Mutations in an antibody Fv modelled against an Actinomycetes aldehyde dehydrogenase

Target sequence: MLMADHIVETTVPVTGVETEQDVVKCLQSLYDEFARLGLGQATFEITDEHTVLYIKHKDSIEPDLEAVDHALRAAGDYSIANT

Starting Fv, with the heavy chain (HC) and light chain (LC) each numbered sequentially: VH: QVQLQESGPGLVAPSQSLSITCTVSGFSLTKHDVNWVRQPPGKGLEWLGMILADGGTPYNSALKSRLSISKDNSKSQVFLKMNSLHTDDTARYYCARTKNLALAYWGQGTTVTVSS VL: DIVLTQSPASLSASVGETVTITCRASGNVYDIFAWYQQKQGKSPQLLVYYADSLADGVPSRFSGSGSGTQYSLKINSLQPDDFGSYYCQHGREPSTFGGGTKLEIK

A model of the two together, with the target as the first chain:
């Protein structure tokens, strides 16, 4: 191999994820999709003003945000923020 | 500044009940979950249960029949009650608050000895 | 309930060595996974959250890795202050800890 993939992080603002229990529900749904989508890791940061989903993945793979949004909505009243 | 402090009875007789209070400051119990963890002398950590921001109380499956966790949001206090004590319940009892789904803030713990 | 099998239970090492502690989960924990250090007589302290994120103030010689059911904590270039006990934990409901690893100076 002449060049290794770099791991990058895509930042995704989300709506409805307010508690750590919301994060647990979202993580379960996302990870059920991640094997199918070829993505690596998801984490959440909850602040007083908003919540952000971080997706770590190879820079050669673009995250399918429509599938991510679908997984969030399947977990509950959660979605990618409209911005 | 997030702080947690446990207060308990020290010495308790077998078959009696244990009550421990966790007093918190620097955060609201309506927004954060609080966990209880114990450690018998010379042994590992054992998760006992938690009280969620919304008041739900998941428990350790093996201890569930003896445990009750409650809180008073206005007093910033979380309460652990354990019934039907055994000498094996001798341990240091901690309360801890999560951040990023991990126990980032711990109290100093309080030792409870169950002995006749 | 998900059981964590942590190994080794005890480990002797010299200052300057690199050590690895492992933890295997009996089911997927979705990287809701943490490592703690406990020095004798003190409360546990968080080292790693989300499997590989270092907690504030933790030296970069500590690193977490793994996913799914296999997780590791690596300590490069051991310092005298690193001796003590280490625990893994998953944050799925109900939460459980690994059995612990006592790291002793050789």
């Amino acid at each position: 191999m002449l060049m290794a993939d770099h791991i990058v992080e895509t930042t995704v603002p989300v709506t409805g994820v307010e508690t750590e229990q919301d994060v647990v529900k979202c993580l379960q749904s996302l990870y059920d999709e991640f094997a199918r989508l070829g993505l690596g890791q998801a984490t959440f940061e909850i602040t007083d003003e908003h919540t952000v989903l971080y997706i770590k993945h190879k820079d050669s793979i673009e995250p399918d945000l429509e599938a991510v949004d679908h997984a969030l909505r399947a977990a509950g009243d959660y979605s990618i923020a409209n911005t | 500044q997030v702080q947690l402090q446990e207060s308990g009875p020290g010495l308790v007789a077998p078959s009696q009940s244990l009550s421990i209070t966790c007093t918190v400051s620097g955060f609201s119990l309506t927004k954060h979950d609080v966990n209880w963890v114990r450690q018998p002398p010379g042994k590992g950590l054992e998760w006992l249960g938690m009280i969620l921001a919304d008041g739900g109380t998941p428990y350790n499956s093996a201890l569930k029949s003896r445990l009750s966790i409650s809180k008073d949001n206005s007093k910033s206090q979380v309460f652990l009650k354990m019934n039907s004590l055994h000498t094996d319940d001798t341990a240091r009892y901690y309360c801890a608050r999560t951040k990023n789904l991990a126990l980032a803030y711990w109290g100093q713990g309080t030792t409870v000895t169950v002995s006749s | 309930d998900i059981v964590l099998t942590q190994s080794p239970a005890s480990l002797s090492a010299s200052v300057g060595e690199t050590v690895t502690i492992t933890c295997r989960a009996s089911g997927n924990v979705y990287d809701i996974f943490a490592w703690y250090q406990q020095k004798q007589g003190k409360s546990p302290q968080l080292l790693v959250y989300y499997a590989d994120s270092l907690a504030d103030g933790v030296p970069s010689r500590f690193s977490g890795s793994g996913s799914g059911t296999q997780y590791s904590l690596k300590i490069n270039s051991l310092q005298p202050d690193d001796f003590g006990s280490y625990y893994c934990q998953h944050g799925r409901e109900p939460s459980t800890f690994g059995g612990g690893t006592k790291l002793e100076i050789k």

All structures and outcomes described here are predicted by computation, and none has been measured.

1. HC T98Q changes a CDR-H3 threonine that hydrogen bonds to target E20. The calculation favors the mutant over the starting design. Q98 keeps that bond, while elsewhere LC Y50 loses its hydrogen bond to the backbone of target F44. The longer amide may reach the carboxylate more comfortably, though the contacts alone do not explain the gain. This mutant becomes the parent.

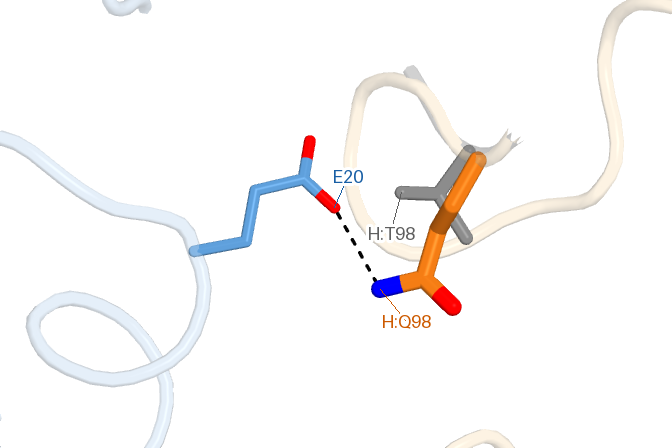
HC T98Q beside target E20, with the old side chain in gray, the new one in orange and target residues in blue. Only one of the repeated predictions is pictured each time, with dashes for its possible hydrogen bonds; a bond that most other predictions lack is treated as absent in the text.

2. LC Y30S replaces a CDR-L1 tyrosine lying against the helical target residues Q28 and Y31. The predicted effect is strongly negative. S30 still touches target Y31 but no longer reaches Q28, so the broad ring probably covers a stretch of helix that serine cannot span. The parent keeps its tyrosine.

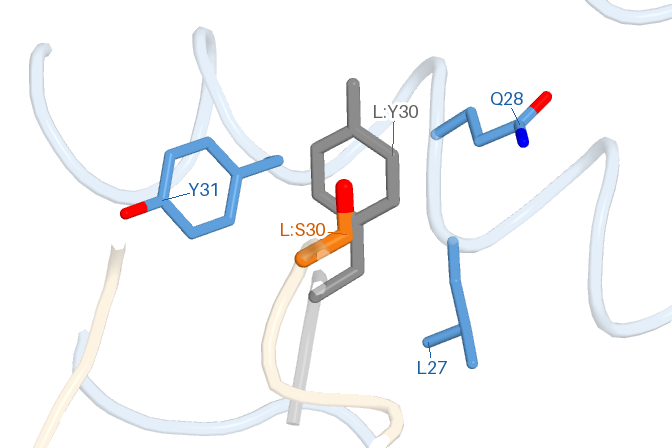
LC Y30S with target L27, Q28 and Y31.

3. HC D54Y and HC L101N are made together. D54, in CDR-H2, has no lasting contact with the target, whereas L101, in CDR-H3, hydrogen bonds through its backbone to target E20 and rests against E20 and V24. The pair is computed to be highly unfavorable and is dropped. The Fv can no longer be placed reliably on the target. A polar amide seems a poor match for the valine surface, but this mutant cannot separate the two mutations.

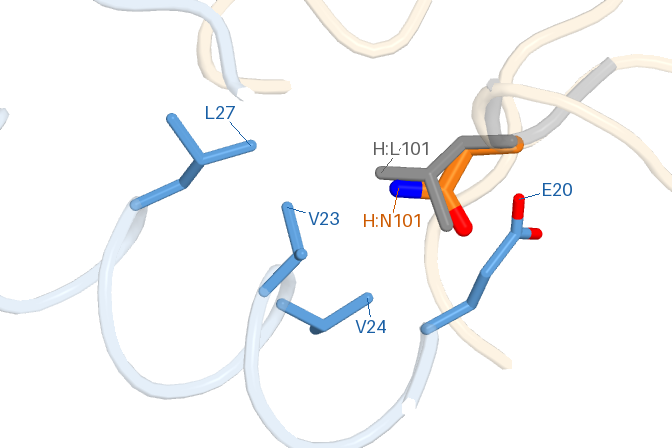
HC L101N overlaid on the parent pose, with target E20, V23, V24 and L27.

4. LC D31S alters a CDR-L1 aspartate that only grazes target Q41 in the parent. It is predicted to be tolerated, with essentially no change. S31 sits against target Y31, and LC D52 gains a hydrogen bond to target Q41. These contacts bring no net benefit, and the acid at position 31 appears dispensable. The parent stays as it is.

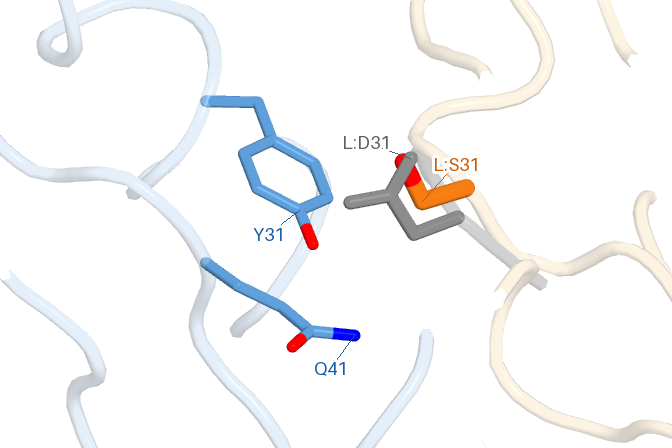
LC D31S with target Y31 and Q41.

5. HC L101Y puts an aromatic ring in place of the leucine that meets target E20 and V24. The calculation strongly disfavors it. No dependable binding arrangement emerges, so the reason must be inferred from the parent: with the backbone tied to target E20, a larger, stiffer side chain may have little room to adjust. Leucine is retained.

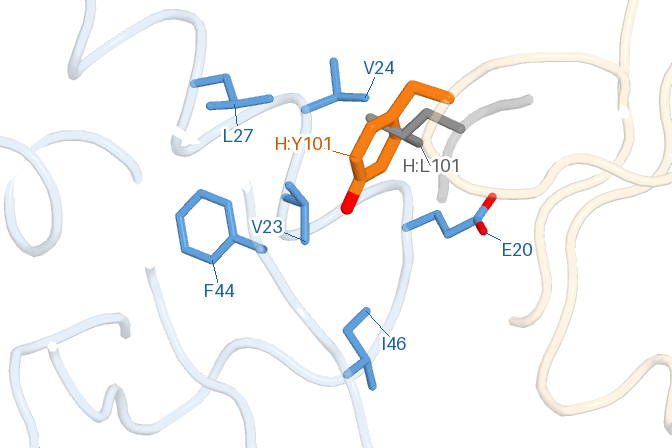
HC L101Y with target E20, V23, V24, L27, F44 and I46.

6. HC L52R is combined with LC S53I. HC L52, in CDR-H2, leans against target Q21, and LC S53, in CDR-L2, makes no consistent target contact. Together they are predicted to be advantageous. R52 still lies against Q21, and I53 remains clear of the target. Arginine offers a long aliphatic stem and a charge that could suit the acidic region around target E20, but no new salt bridge appears and neither mutation is tested alone. Both join HC T98Q in the new parent.

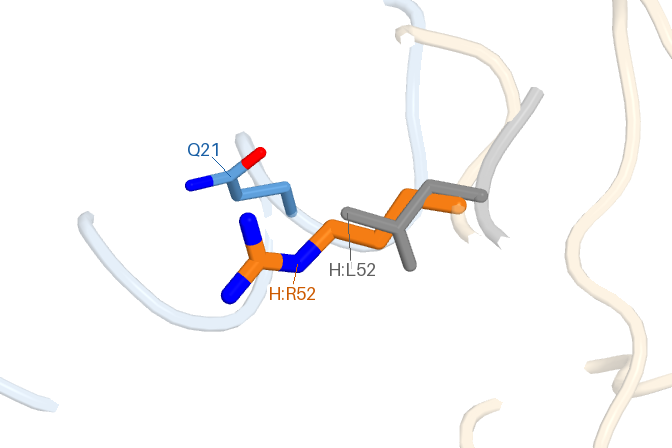
HC L52R beside target Q21.

7. LC I32P replaces the CDR-L1 isoleucine that touches target L27. The mutation is computed to be unfavorable. P32 has no stable contact with the target, and nearby LC Y30 loses touch with target Q28. Proline probably gives up hydrophobic reach, and its constrained backbone may also reshape the loop. It is not carried forward.

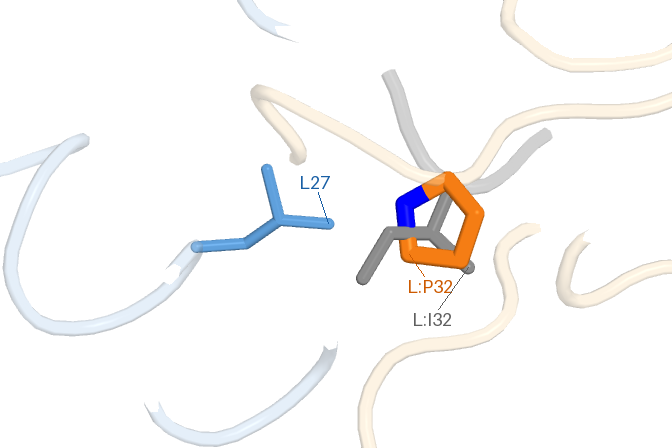
LC I32P beside target L27.

8. LC Y30R exchanges the ring lying over target Q28 and Y31 for a flexible cation. This mutant is heavily disfavored by the calculation. R30 hydrogen bonds to Q28 but leaves Y31, and the Fv shifts. HC K31 now forms a salt bridge with target E18 and a hydrogen bond to the backbone of target D48, while HC H32 meets target I46. Meanwhile, HC Q98 loses its bond to target E20, HC L101 its side-chain contact with E20, and LC I32 its contact with target L27. The new contacts apparently cannot replace these, and the parent stands.

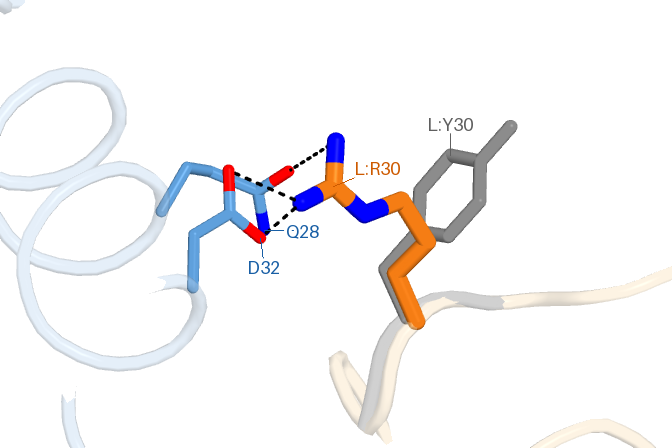
LC Y30R with target Q28 and D32, with the parent overlaid on the mutant pose.

9. HC N100Q adds a methylene to a CDR-H3 residue whose backbone hydrogen bonds to target E20. The predicted effect is negative and large. Q100 keeps that bond, reaches target V23, L27 and T43, and hydrogen bonds to the backbone of target F44. The Fv moves, pairing HC K31 with target E18 and HC K99 with target E45, and bringing HC A53 against target T19. Lost are the HC Q98 bond and HC L101 side-chain contact with target E20, along with the LC Y30 contact with target Q28. The longer residue seems to gain its own contacts at the expense of the wider fit, so N100 stays.

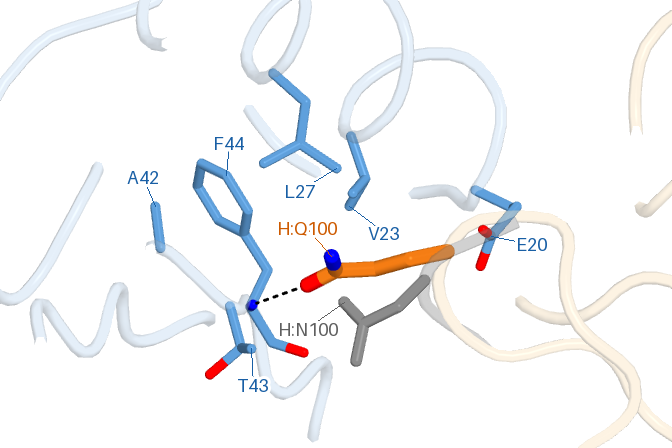
HC N100Q with target E20, V23, L27, A42, T43 and F44, with the parent overlaid on the mutant pose.

10. HC D54W and HC K99H change residues that only brush the target, D54 at Q21 and K99, in CDR-H3, at E20. The combination is predicted to be very damaging. The position of the Fv becomes uncertain. Added bulk in CDR-H2 or the loss of positive charge near target E20 could be responsible, and neither mutation is kept.

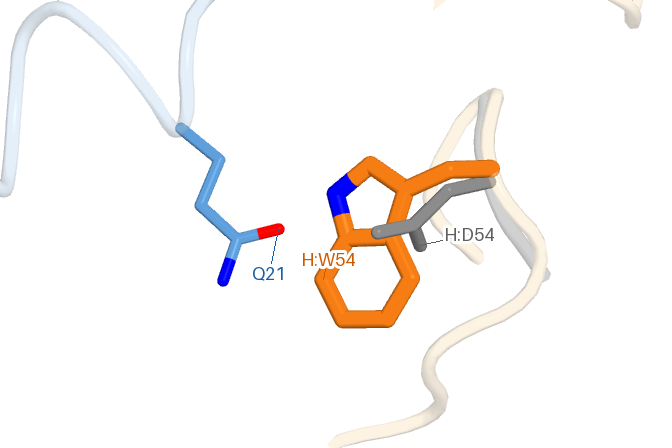
HC D54W overlaid on the parent pose, beside target Q21.

11. LC I32L swaps the isoleucine touching target L27 for its isomer. The calculation disfavors the swap. L32 still touches L27, so the contacts offer no clear explanation. Taken with the proline mutant, this suggests that hydrophobicity is not enough and that the beta-branched shape of isoleucine suits the site or the loop. The parent is unchanged.

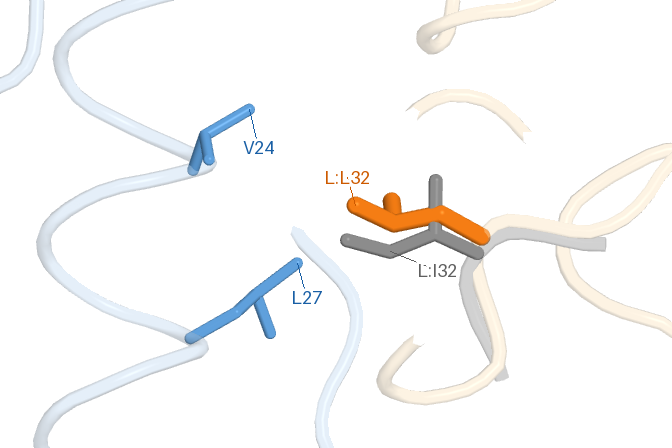
LC I32L with target V24 and L27.

12. HC D33R accompanies LC Y30L. HC D33, in CDR-H1, sits close to the like charge of target E20, and LC Y30 covers target Q28 and Y31. The double mutant is computed to be strongly unfavorable and is set aside. No trustworthy pose is found. Reversing the charge near E20 looks attractive on paper, but any benefit could be masked by removal of the tyrosine, whose other replacements also fare badly. The effect of HC D33R alone remains unknown.

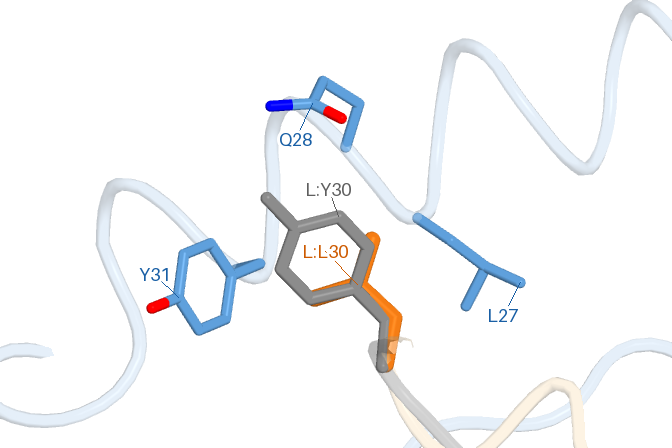
LC Y30L overlaid on the parent pose, with target L27, Q28 and Y31.

13. HC L101Y is tried again, now in the parent carrying HC L52R and LC S53I, where the leucine touches target E20, V23 and V24. The predicted effect is sharply negative. Once more the Fv has no well-defined placement. Agreement between the two backgrounds supports the idea that this patch suits a compact aliphatic side chain better than a phenol ring, and L101 remains.

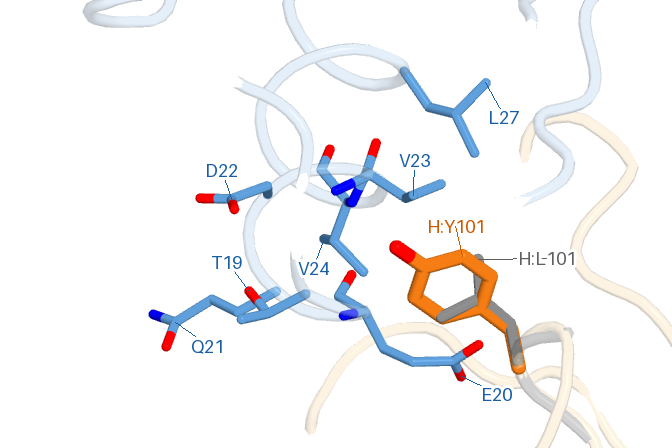
HC L101Y overlaid on the parent pose, with target T19, E20, Q21, D22, V23, V24 and L27.

14. LC Y50F removes the hydroxyl from a CDR-L2 tyrosine that lies against target T43 and hydrogen bonds through its own backbone to target Q41, both strand residues. This small change is predicted to be severely damaging. The model cannot settle on a pose. Phenylalanine could in principle preserve both contacts, so they do not account for the result. The hydroxyl may matter through the bond to the target F44 backbone, seen in the starting design though not in this parent. Tyrosine is kept.

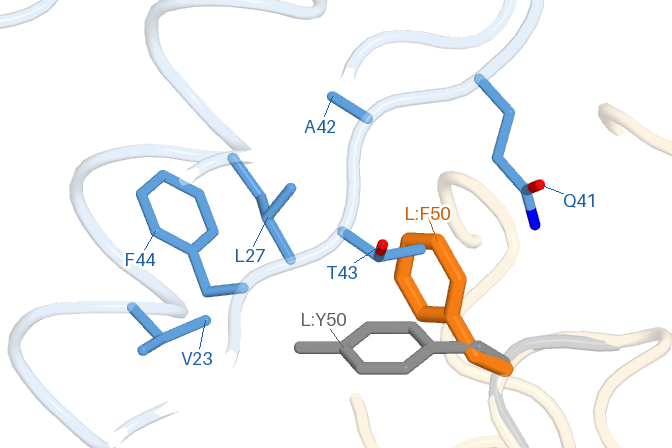
LC Y50F overlaid on the parent pose, with target V23, L27, Q41, A42, T43 and F44.

15. HC D54Y is made on its own, at the aspartate that skims target Q21. It is strongly disfavored by the calculation and is not adopted. The modelled placement is unreliable, and the slight original contact does little to explain why. Aspartate may support the CDR-H2 turn, or the ring may crowd the target. This mutation could therefore account for the outcome of mutant 3 without any contribution from HC L101N, although the parents differ.

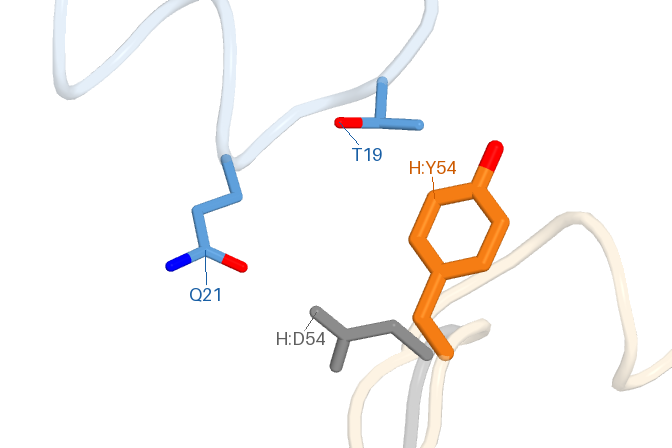
HC D54Y overlaid on the parent pose, with target T19 and Q21.

16. HC D54N is paired with HC L101K, changing both the aspartate at the fringe of target Q21 and the leucine set against target E20, V23 and V24. The pair is computed to be very unfavorable. No credible complex results. Lysine might complement E20, but it would also bring a charge onto the valines, and the loss of the HC D54 carboxylate may contribute too. Both parent residues stay.

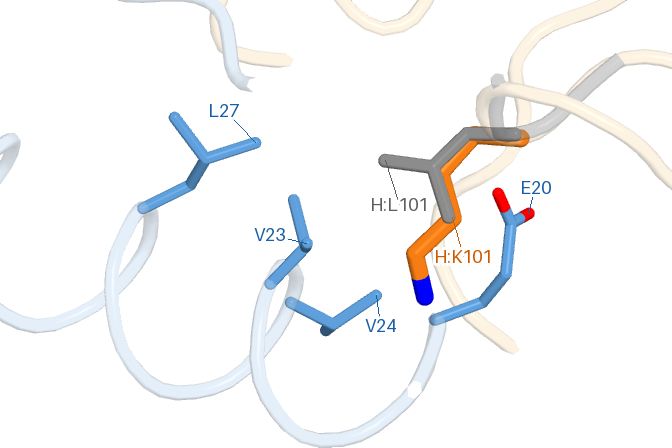
HC L101K overlaid on the parent pose, with target E20, V23, V24 and L27.

17. HC K99G and LC Y50L replace the lysine in light contact with target E20 and the tyrosine that meets target Q41 and T43. Their joint predicted effect is strongly negative, and the parent is retained. The docking is again uncertain. Glycine removes a charge and may loosen CDR-H3, while leucine lacks both the ring and the hydroxyl of tyrosine. Given mutant 14, the LC mutation might be sufficient on its own.

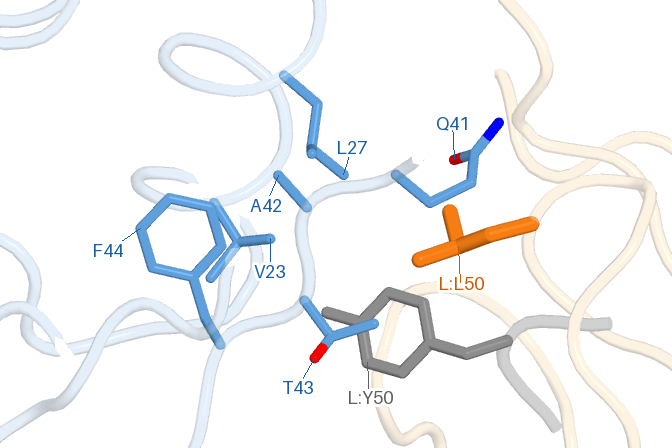
LC Y50L with target V23, L27, Q41, A42, T43 and F44.

18. LC R92D reverses the charge of a CDR-L3 residue that makes only glancing contact with target Q28. The calculation favors this mutant. D92 forms a hydrogen bond to Q28, probably because the short carboxylate is well placed to accept one from the glutamine amide, where the long arginine finds little purchase. The mutation is carried forward.

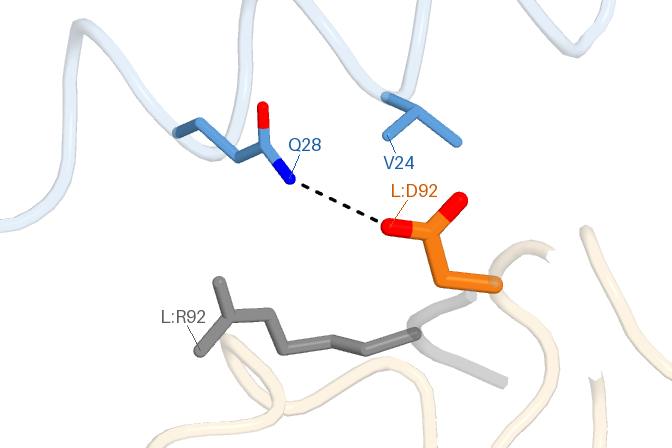
LC R92D with target V24 and Q28.

The best design is mutant 18, which carries HC L52R, HC T98Q, LC S53I and LC R92D. The calculation favors it by a wide margin over the starting design and models its interface with confidence.

Final Fv: VH: QVQLQESGPGLVAPSQSLSITCTVSGFSLTKHDVNWVRQPPGKGLEWLGMIRADGGTPYNSALKSRLSISKDNSKSQVFLKMNSLHTDDTARYYCARQKNLALAYWGQGTTVTVSS VL: DIVLTQSPASLSASVGETVTITCRASGNVYDIFAWYQQKQGKSPQLLVYYADILADGVPSRFSGSGSGTQYSLKINSLQPDDFGSYYCQHGDEPSTFGGGTKLEIK

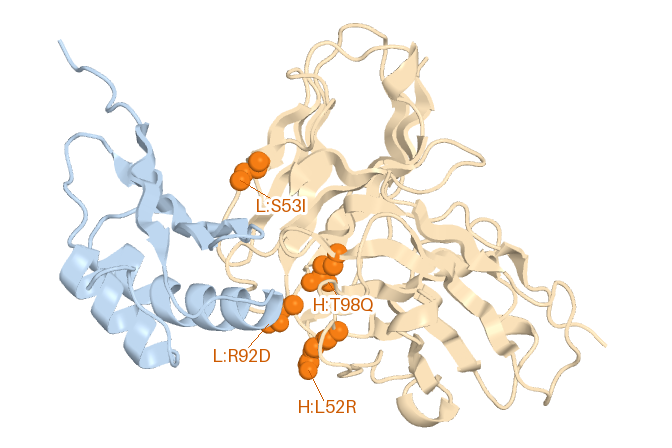
The whole final complex, with the target in pale blue, the Fv in pale orange and the side chains that differ from the start as orange spheres.

Against this target, the predictions favor a binder that anchors CDR-H3 at target E20 and follows the helix to Y31. In the final model, E20 takes hydrogen bonds from HC Q98 and the backbones of HC N100 and L101. Glutamine is preferred to threonine at HC 98, the shorter asparagine to glutamine at HC 100, and leucine at HC 101 covers target V23 and V24. Target Q21 lies against HC R52, whose benefit is seen only alongside LC S53I, and hydrogen bonds to HC D33.

Further along the helix, the predictions favor isoleucine at LC 32 against target V24 and L27, a tyrosine ring at LC 30 over target Q28 and Y31, and a short hydrogen-bond acceptor at LC 92 for Q28. LC N28 also touches target Y31. On the strands, they favor tyrosine at LC 50, hydroxyl included, which meets target Q41, T43 and the F44 backbone, while the acidic LC D52, never varied here, forms a salt bridge with target K56.

The calculation argues against replacing either LC tyrosine, reshaping LC I32, lengthening HC N100, or placing tyrosine at HC 54 or 101. A residue with little target contact is not necessarily free to change, and new contacts are predicted to be a poor trade when they come with a shifted pose and a looser hold on target E20.